# Fitting a minibinder to a DUF6879 protein

How does a binder hold on to a surface that mixes small hydrophobic side chains, exposed backbone and charges? Every polar group it covers gives up water and needs something in return, while the nonpolar patches call for a close match in shape.

Our target is a DUF6879 domain-containing protein from Pseudonocardiaceae, and our binder is a helical protein of 94 residues. None of these designs has been made or assayed, so structures and outcomes alike are predictions.

Here is the target: MSTWVLPGAEFEELLRSFRHRAWRWECQGTYRQPAEAEPWRRWRAGEPDDLTWLRPWLDEVATATRAGRIFSRVRVFRDPPTEYQRWQLDVSPANIAAGEDLRVLTQVEADALGLPARDFWLFDETKVALMHFENQRFAGTEIIASPGEVNRYRAWRDIAYDHAIPLMVYLHDLTQRSR

And here is the starting binder: MSKEVKELVEIIKELKEAKTDEEKKKAYEKFEEAVEKAMKDEKAKKALVEALKSLKGKVPPTYRAEADDVIENPEAYPAASAQVLVFIGLFYLV

Structure prediction before any mutation:
Amino acid sequence: MSTWVLPGAEFEELLRSFRHRAWRWECQGTYRQPAEAEPWRRWRAGEPDDLTWLRPWLDEVATATRAGRIFSRVRVFRDPPTEYQRWQLDVSPANIAAGEDLRVLTQVEADALGLPARDFWLFDETKVALMHFENQRFAGTEIIASPGEVNRYRAWRDIAYDHAIPLMVYLHDLTQRSR
Amino acid sequence: MSKEVKELVEIIKELKEAKTDEEKKKAYEKFEEAVEKAMKDEKAKKALVEALKSLKGKVPPTYRAEADDVIENPEAYPAASAQVLVFIGLFYLV
């Protein structure tokens, strides 16, 4: 029996209330999030970005990091990266600087490892928020707390995290290939 | 070039010469640890801030305000902030 959690304040409370670790499997090539619409448009237009739109999240991450609470994730990048993913690469060093543990797998690697094609969060080893998207926009999560089901997601996290490389290393590898 | 910066340069060279993902991860972890240690020691921290000042031109325009903030007030930011900015600057210098 699953509980549904809506986007917005309800989901944001999940992100604020974990005690030790929030781990994200991020496997879509593009997301259409409302807060990203204007900065995405600016980036595509070649306009400058001081990352003011991201500051509330970065402040939350820094606060969690100072308290010993860890935000961690693995992102699956297409090869070559999508246009959205190229933007993520320009922005993501700020996330890392705030304290995010951010790692990368390629789509080929994720497929070879049998990893899932649906995004999820794993909170404190005991709770999964399985993410649902409609037209690339986050539409809510199904909460999974049954130990047997959660253990399957933990196994996927272990495989993904064990094989992923730090985003800063991936960024280096990408610039070497563009030569 | 200070002792601390020389160490970071050698780690970047190790990363660039690494052939496997595991070797790259180990080299990057060395870099993270070296910066974290430097940020806890006043003399080493000053050397790292001076390095960031000289590397600021290598930092993308998007992050130059953050680089200025860390240079002016390194105590206000986690070690990860200095680590990312110095990594970017040194990576293309070496």

Each round mutates the best design so far, the incumbent, and is judged against it.

## 1. S81L

We begin in binder helix 5, where S81 hydrogen-bonds to the backbone of target A97. Leucine is computed to be neutral, so we keep serine. L81 finds no lasting partner, and the binder shifts, bringing its Y77 to target T65 and R66 while its Y28 leaves target M168 and V169. The gains and losses may cancel.

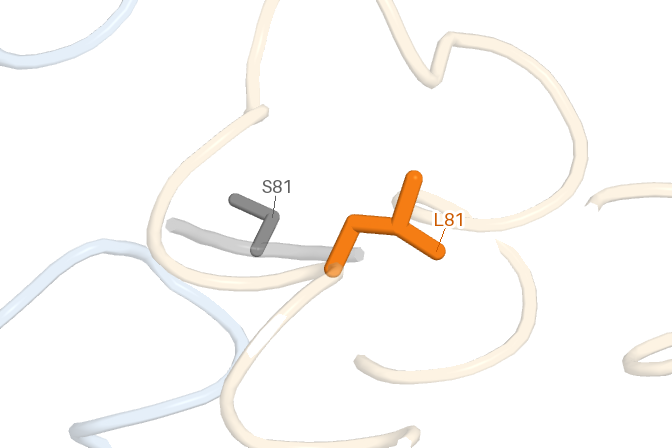
S81L, with the old binder overlaid on the new pose and no target residue near enough to draw; close-ups show old side chains in gray, new ones in orange and target residues in blue. Dashes in these pictures mark polar contacts in a single prediction; the description keeps to bonds found in a majority of the models.

## 2. D21K and F87K

Binder D21, in helix 2, touches target I165 near the like charges of E109 and D173, while binder F87, in helix 5, rests against target M168. Two lysines are computed to be strongly unfavorable, and we keep neither. The binder can no longer be placed reliably. Putting a charge against methionine may be costly, but this pair cannot separate the effects.

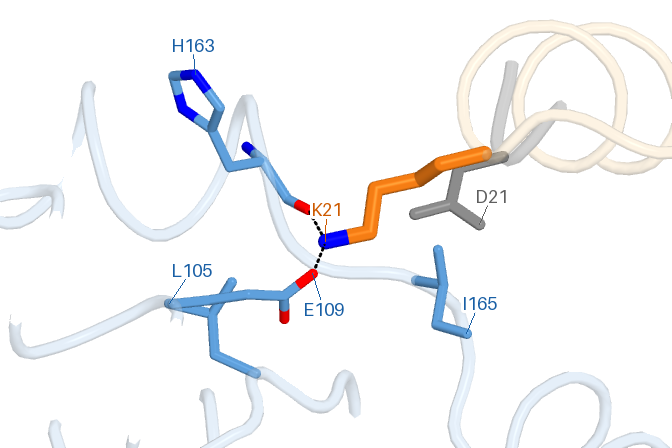
D21K, with target L105, E109, H163 and I165.

## 3. T62Y and A80L

Now two binder residues grow. T62, in helix 4, lies against target L51, and A80, in helix 5, grazes target I96 and A97. The combination is computed to be unfavorable and is dropped. No dependable binding mode emerges, perhaps because of crowding at either site.

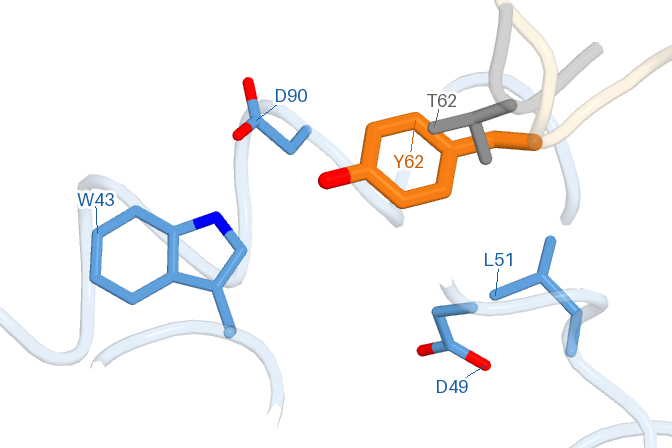
T62Y, with target W43, D49, L51 and D90.

## 4. K25Y

In helix 2, binder K25 hydrogen-bonds to the backbone of target D162 and leans on I165. Tyrosine here is computed to be highly unfavorable, so lysine stays. The variant's placement is uncertain, but a rigid ring probably cannot copy the way a flexible amine reaches the backbone.

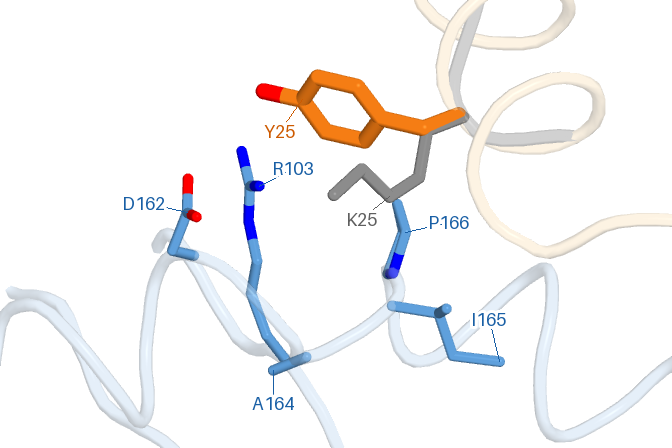
K25Y overlaid on the earlier pose, with target R103, D162, I165 and P166.

## 5. S81Y

We return to binder S81 and its hydrogen bond to the target's A97 backbone. The mutation to tyrosine is computed to be unfavorable, and the incumbent stands. With no trustworthy complex to inspect, we can only infer that the ring is too large for so close an approach.

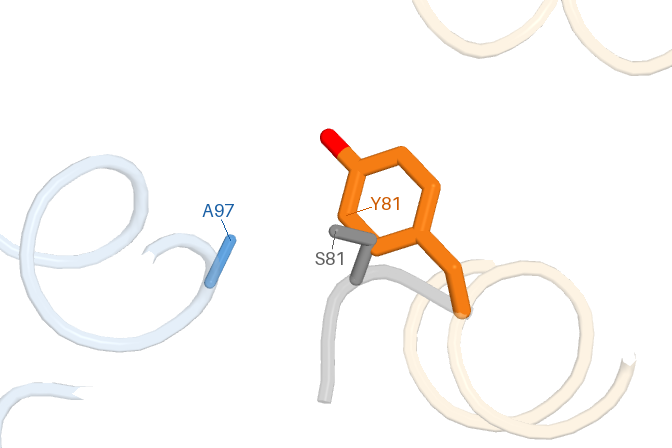
S81Y overlaid on the earlier pose, beside target A97.

## 6. Y63L

Binder Y63, in helix 4, touches target L51, P93 and A94 and hydrogen-bonds to the backbone of D90 and V91. What does leucine do? It is computed to be favorable, and Y63L joins the incumbent. L63 retains just the contact with target A94, so the contacts alone do not explain the gain. A smaller hydrophobic group may simply settle more easily against this helix.

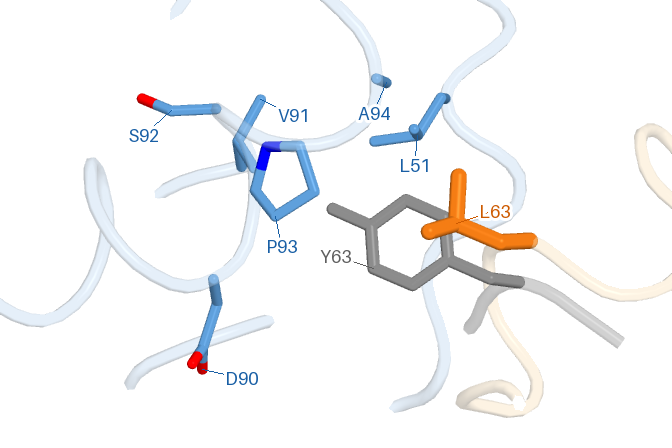
Y63L, with target L51, D90, V91, P93 and A94.

## 7. L63P

Next, that binder leucine, resting on target A94, becomes proline. This is computed to be strongly unfavorable, and we keep L63. No reliable complex is predicted. Proline lacks the amide hydrogen that helical bonding uses and restricts the backbone, so it may distort helix 4.

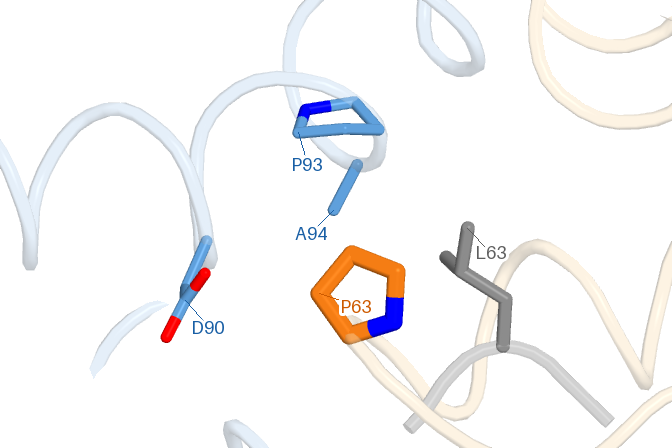
L63P overlaid on the earlier pose, with target D90, P93 and A94.

## 8. K25F and I88L

Binder K25 meets target I165 and the D162 backbone, while binder I88, in helix 5, touches target M168. Together the mutations are computed to be unfavorable, and neither carries forward. L88 still reaches M168, whereas F25 lies against target P166 without the hydrogen bond. Given round 4, that lost bond is the likelier cause, though it is not isolated here.

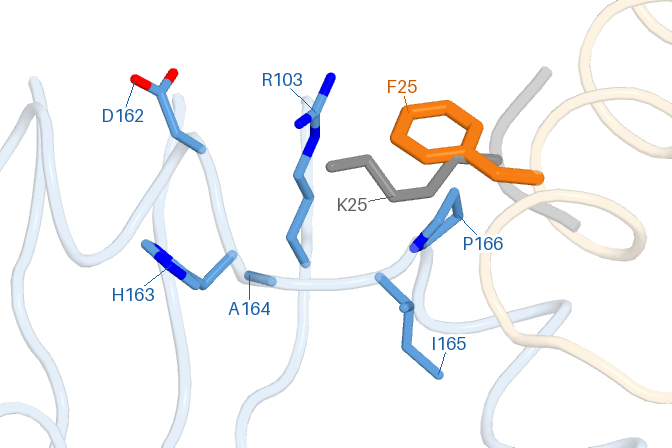
K25F, with target R103, D162, I165 and P166.

## 9. S81I

Isoleucine now replaces binder S81, which bonds to the backbone of target A97 through both its side chain and its own backbone. The change is computed to be unfavorable, so serine remains. I81 has no stable contact, and the binder moves, forming a salt bridge from its D69 to target R66 but pulling its Y28 off target M168 and V169. A branched side chain probably does not fit the original arrangement.

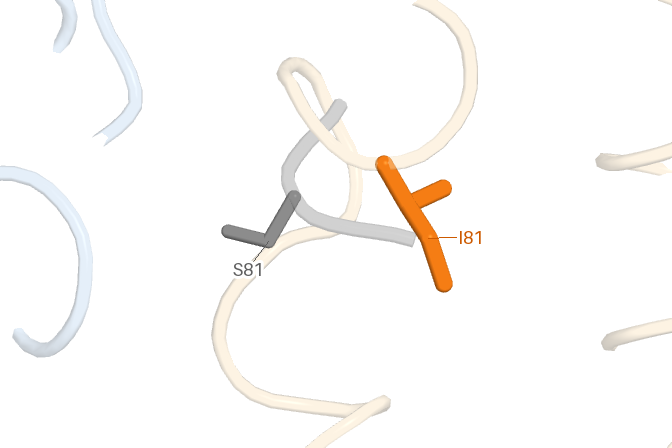
S81I, with the old binder overlaid on the new pose and no target residue within drawing range.

## 10. A80F

Next door, binder A80 only brushes target I96, A97 and G99. Phenylalanine is computed to be very unfavorable and is discarded. The binder loses any well-defined placement, suggesting that a light contact need not mean spare room.

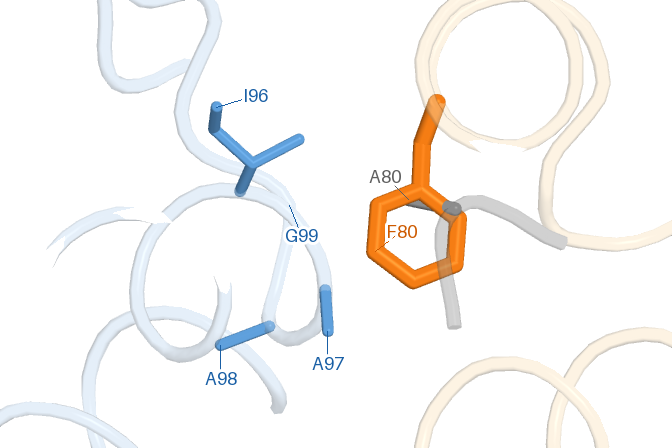
A80F, with target I96, A97, A98 and G99.

## 11. F87Y

Here we add a hydroxyl to binder F87, the ring against target M168. That is computed to be unfavorable, and phenylalanine stays. Y87 touches target M168 and L171, but the binder shifts and its Y28 again loses M168 and V169. As in round 2, polarity at this position may suit the hydrophobic patch poorly.

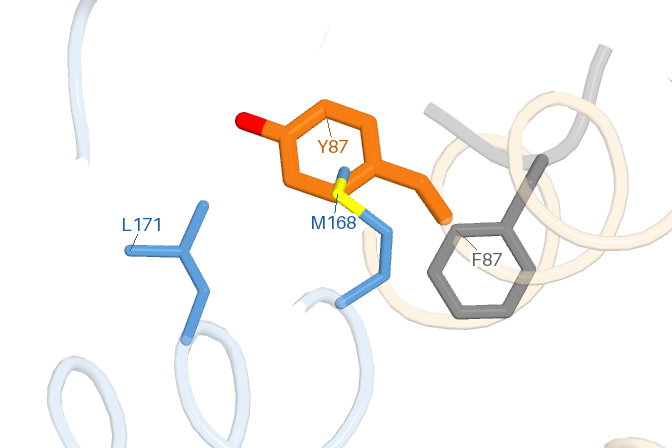
F87Y, with target M168 and L171.

## 12. D21K and I88E

Binder D21 still sits on target I165 near acidic E109 and D173, and binder I88 lies against target M168. This pair of mutations is computed to be strongly favorable, and both enter the incumbent.

K21 keeps the I165 contact, forms a salt bridge with target E109 and hydrogen-bonds to the backbone of H163. E88 keeps M168 and adds a hydrogen bond to target H172. Turning repulsion into attraction plausibly helps, but we cannot credit either mutation alone. The result also points to F87K as the likely trouble in round 2.

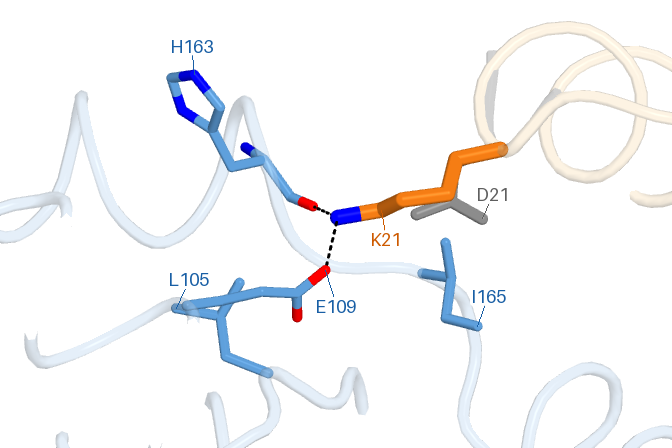
D21K, with target L105, E109, H163 and I165.

## 13. E88L

Now leucine replaces binder E88, which touches target M168 and bonds to H172. The exchange is computed to be about neutral, so glutamate stays. L88 keeps M168 without the hydrogen bond, and other contacts rearrange, with binder L15 reaching target H172. That bond appears to be dispensable.

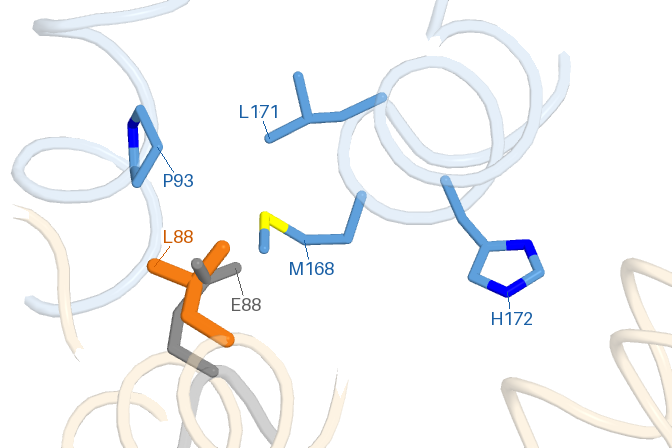
E88L, with target P93, M168, L171 and H172.

## 14. S81A

Binder S81 still holds the target's A97 backbone through its hydroxyl and its main chain. Alanine is computed to be favorable, and we carry it forward. The bond between the backbones survives, and the methyl group nestles against A97. Elsewhere, binder Y92 now hydrogen-bonds to target T175. Alanine seems small enough to preserve a close approach that leucine, isoleucine and tyrosine do not.

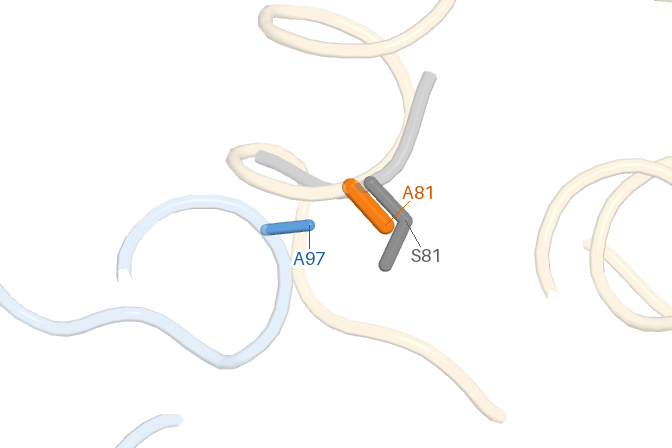
S81A, beside target A97.

## 15. L63K

In this incumbent, binder L63 rests on target P93 and A94. Lysine is computed to be highly unfavorable, so leucine remains. K63 hardly reaches P93, binder V84 loses that same target proline, and binder E88 loses its bond to target H172. A charge on this nonpolar patch probably unsettles the neighboring interface too.

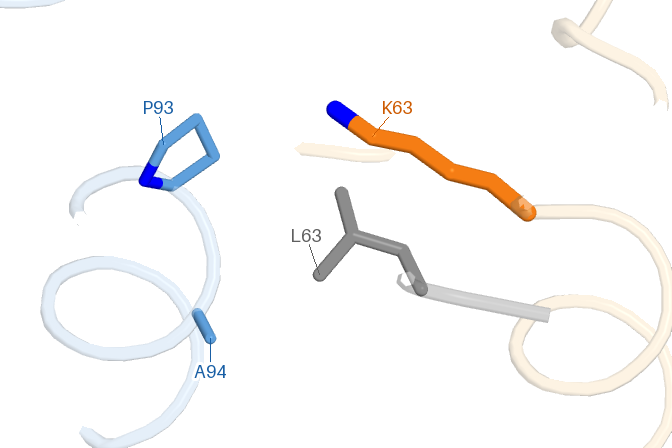
L63K, with target P93 and A94.

## 16. E17K and E66K

We reverse two binder charges. E17, in helix 1, has no regular target partner, and E66, in helix 4, skims target A94, A97 and A98. The pair is computed to make little difference and is not kept. Neither lysine engages the target steadily, which probably explains the indifference.

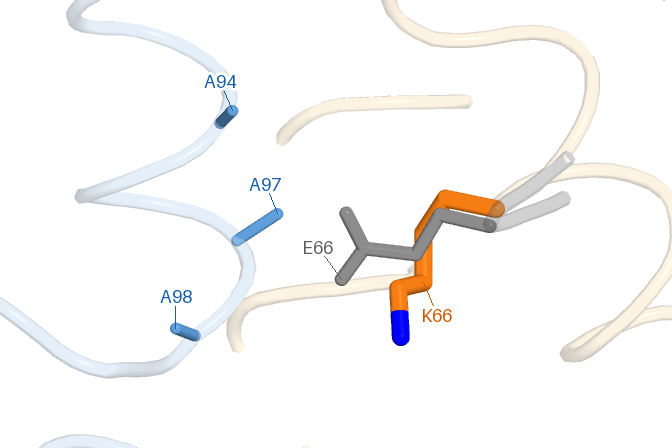
E66K, with target A94, A97 and A98.

## 17. K21E

Binder K21 pairs with target E109, bonds to the H163 backbone and touches I165. Reversing its charge is computed to be roughly neutral, and lysine stays. E21 keeps I165 but loses both polar interactions and sits near the like charge of E109. The contacts do not explain this tolerance, and it cautions us against attributing round 12 to the salt bridge alone.

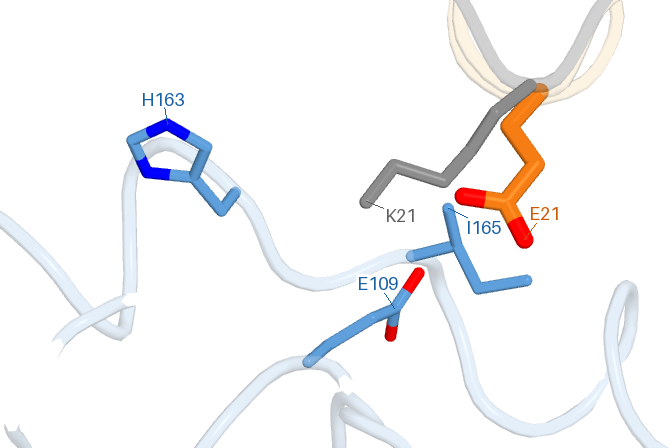
K21E, with target E109, H163 and I165.

## 18. P78L

Binder P78, in the loop before helix 5, lies against target A62, T65 and R66. Leucine is computed to be strongly unfavorable, and we retain proline. The variant has no convincing placement. Proline may both fit this surface and hold the loop in shape.

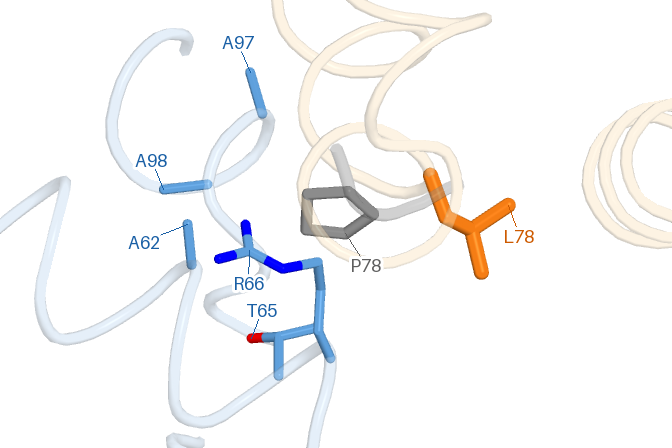
P78L overlaid on the earlier pose, with target A62, T65, R66, A97 and A98.

## What this target wants

The best design carries D21K, Y63L, S81A and I88E. It is computed to be far more favorable than the start, and its interface is predicted with confidence.

Here is its sequence: MSKEVKELVEIIKELKEAKTKEEKKKAYEKFEEAVEKAMKDEKAKKALVEALKSLKGKVPPTLRAEADDVIENPEAYPAAAAQVLVFEGLFYLV

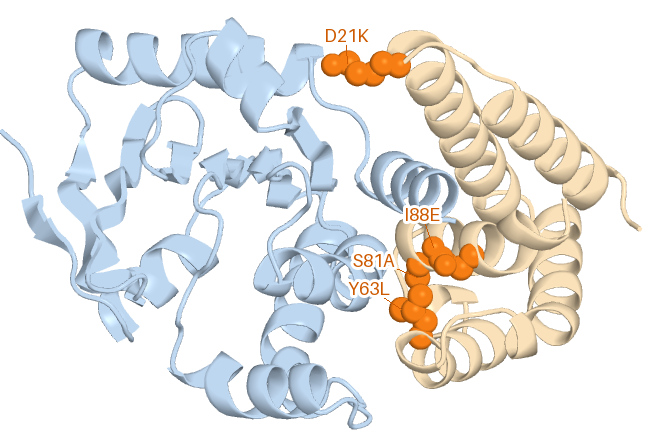
The whole final complex, with the target pale blue, the binder pale orange and side chains that differ from the start as orange spheres.

The predictions favor compact, nonpolar side chains against the target helix bearing P93, A94, I96 and A97. Binder L63, A80, A81 and V84 supply them. Leucine is preferred at 63 over tyrosine, and by a wide margin over lysine or proline, while 80 and 81 are best kept small. Just before them, the binder's loop favors P78 against target A62, T65 and R66.

Around target M168 and H172, the modelled interface uses the binder's aromatic Y28, F87, F91 and Y92. Of these only F87 is varied, and added polarity there looks like something to avoid. Binder position 88 accepts glutamate or leucine, both of which reach M168.

In binder helix 2, the predictions favor K25 over an aromatic ring, probably for its bond to the target's D162 backbone. Binder K21 complements target E109, yet glutamate does about as well. Predicted binding therefore seems to depend more on close fit and on reaching the target's backbone than on that charge pair.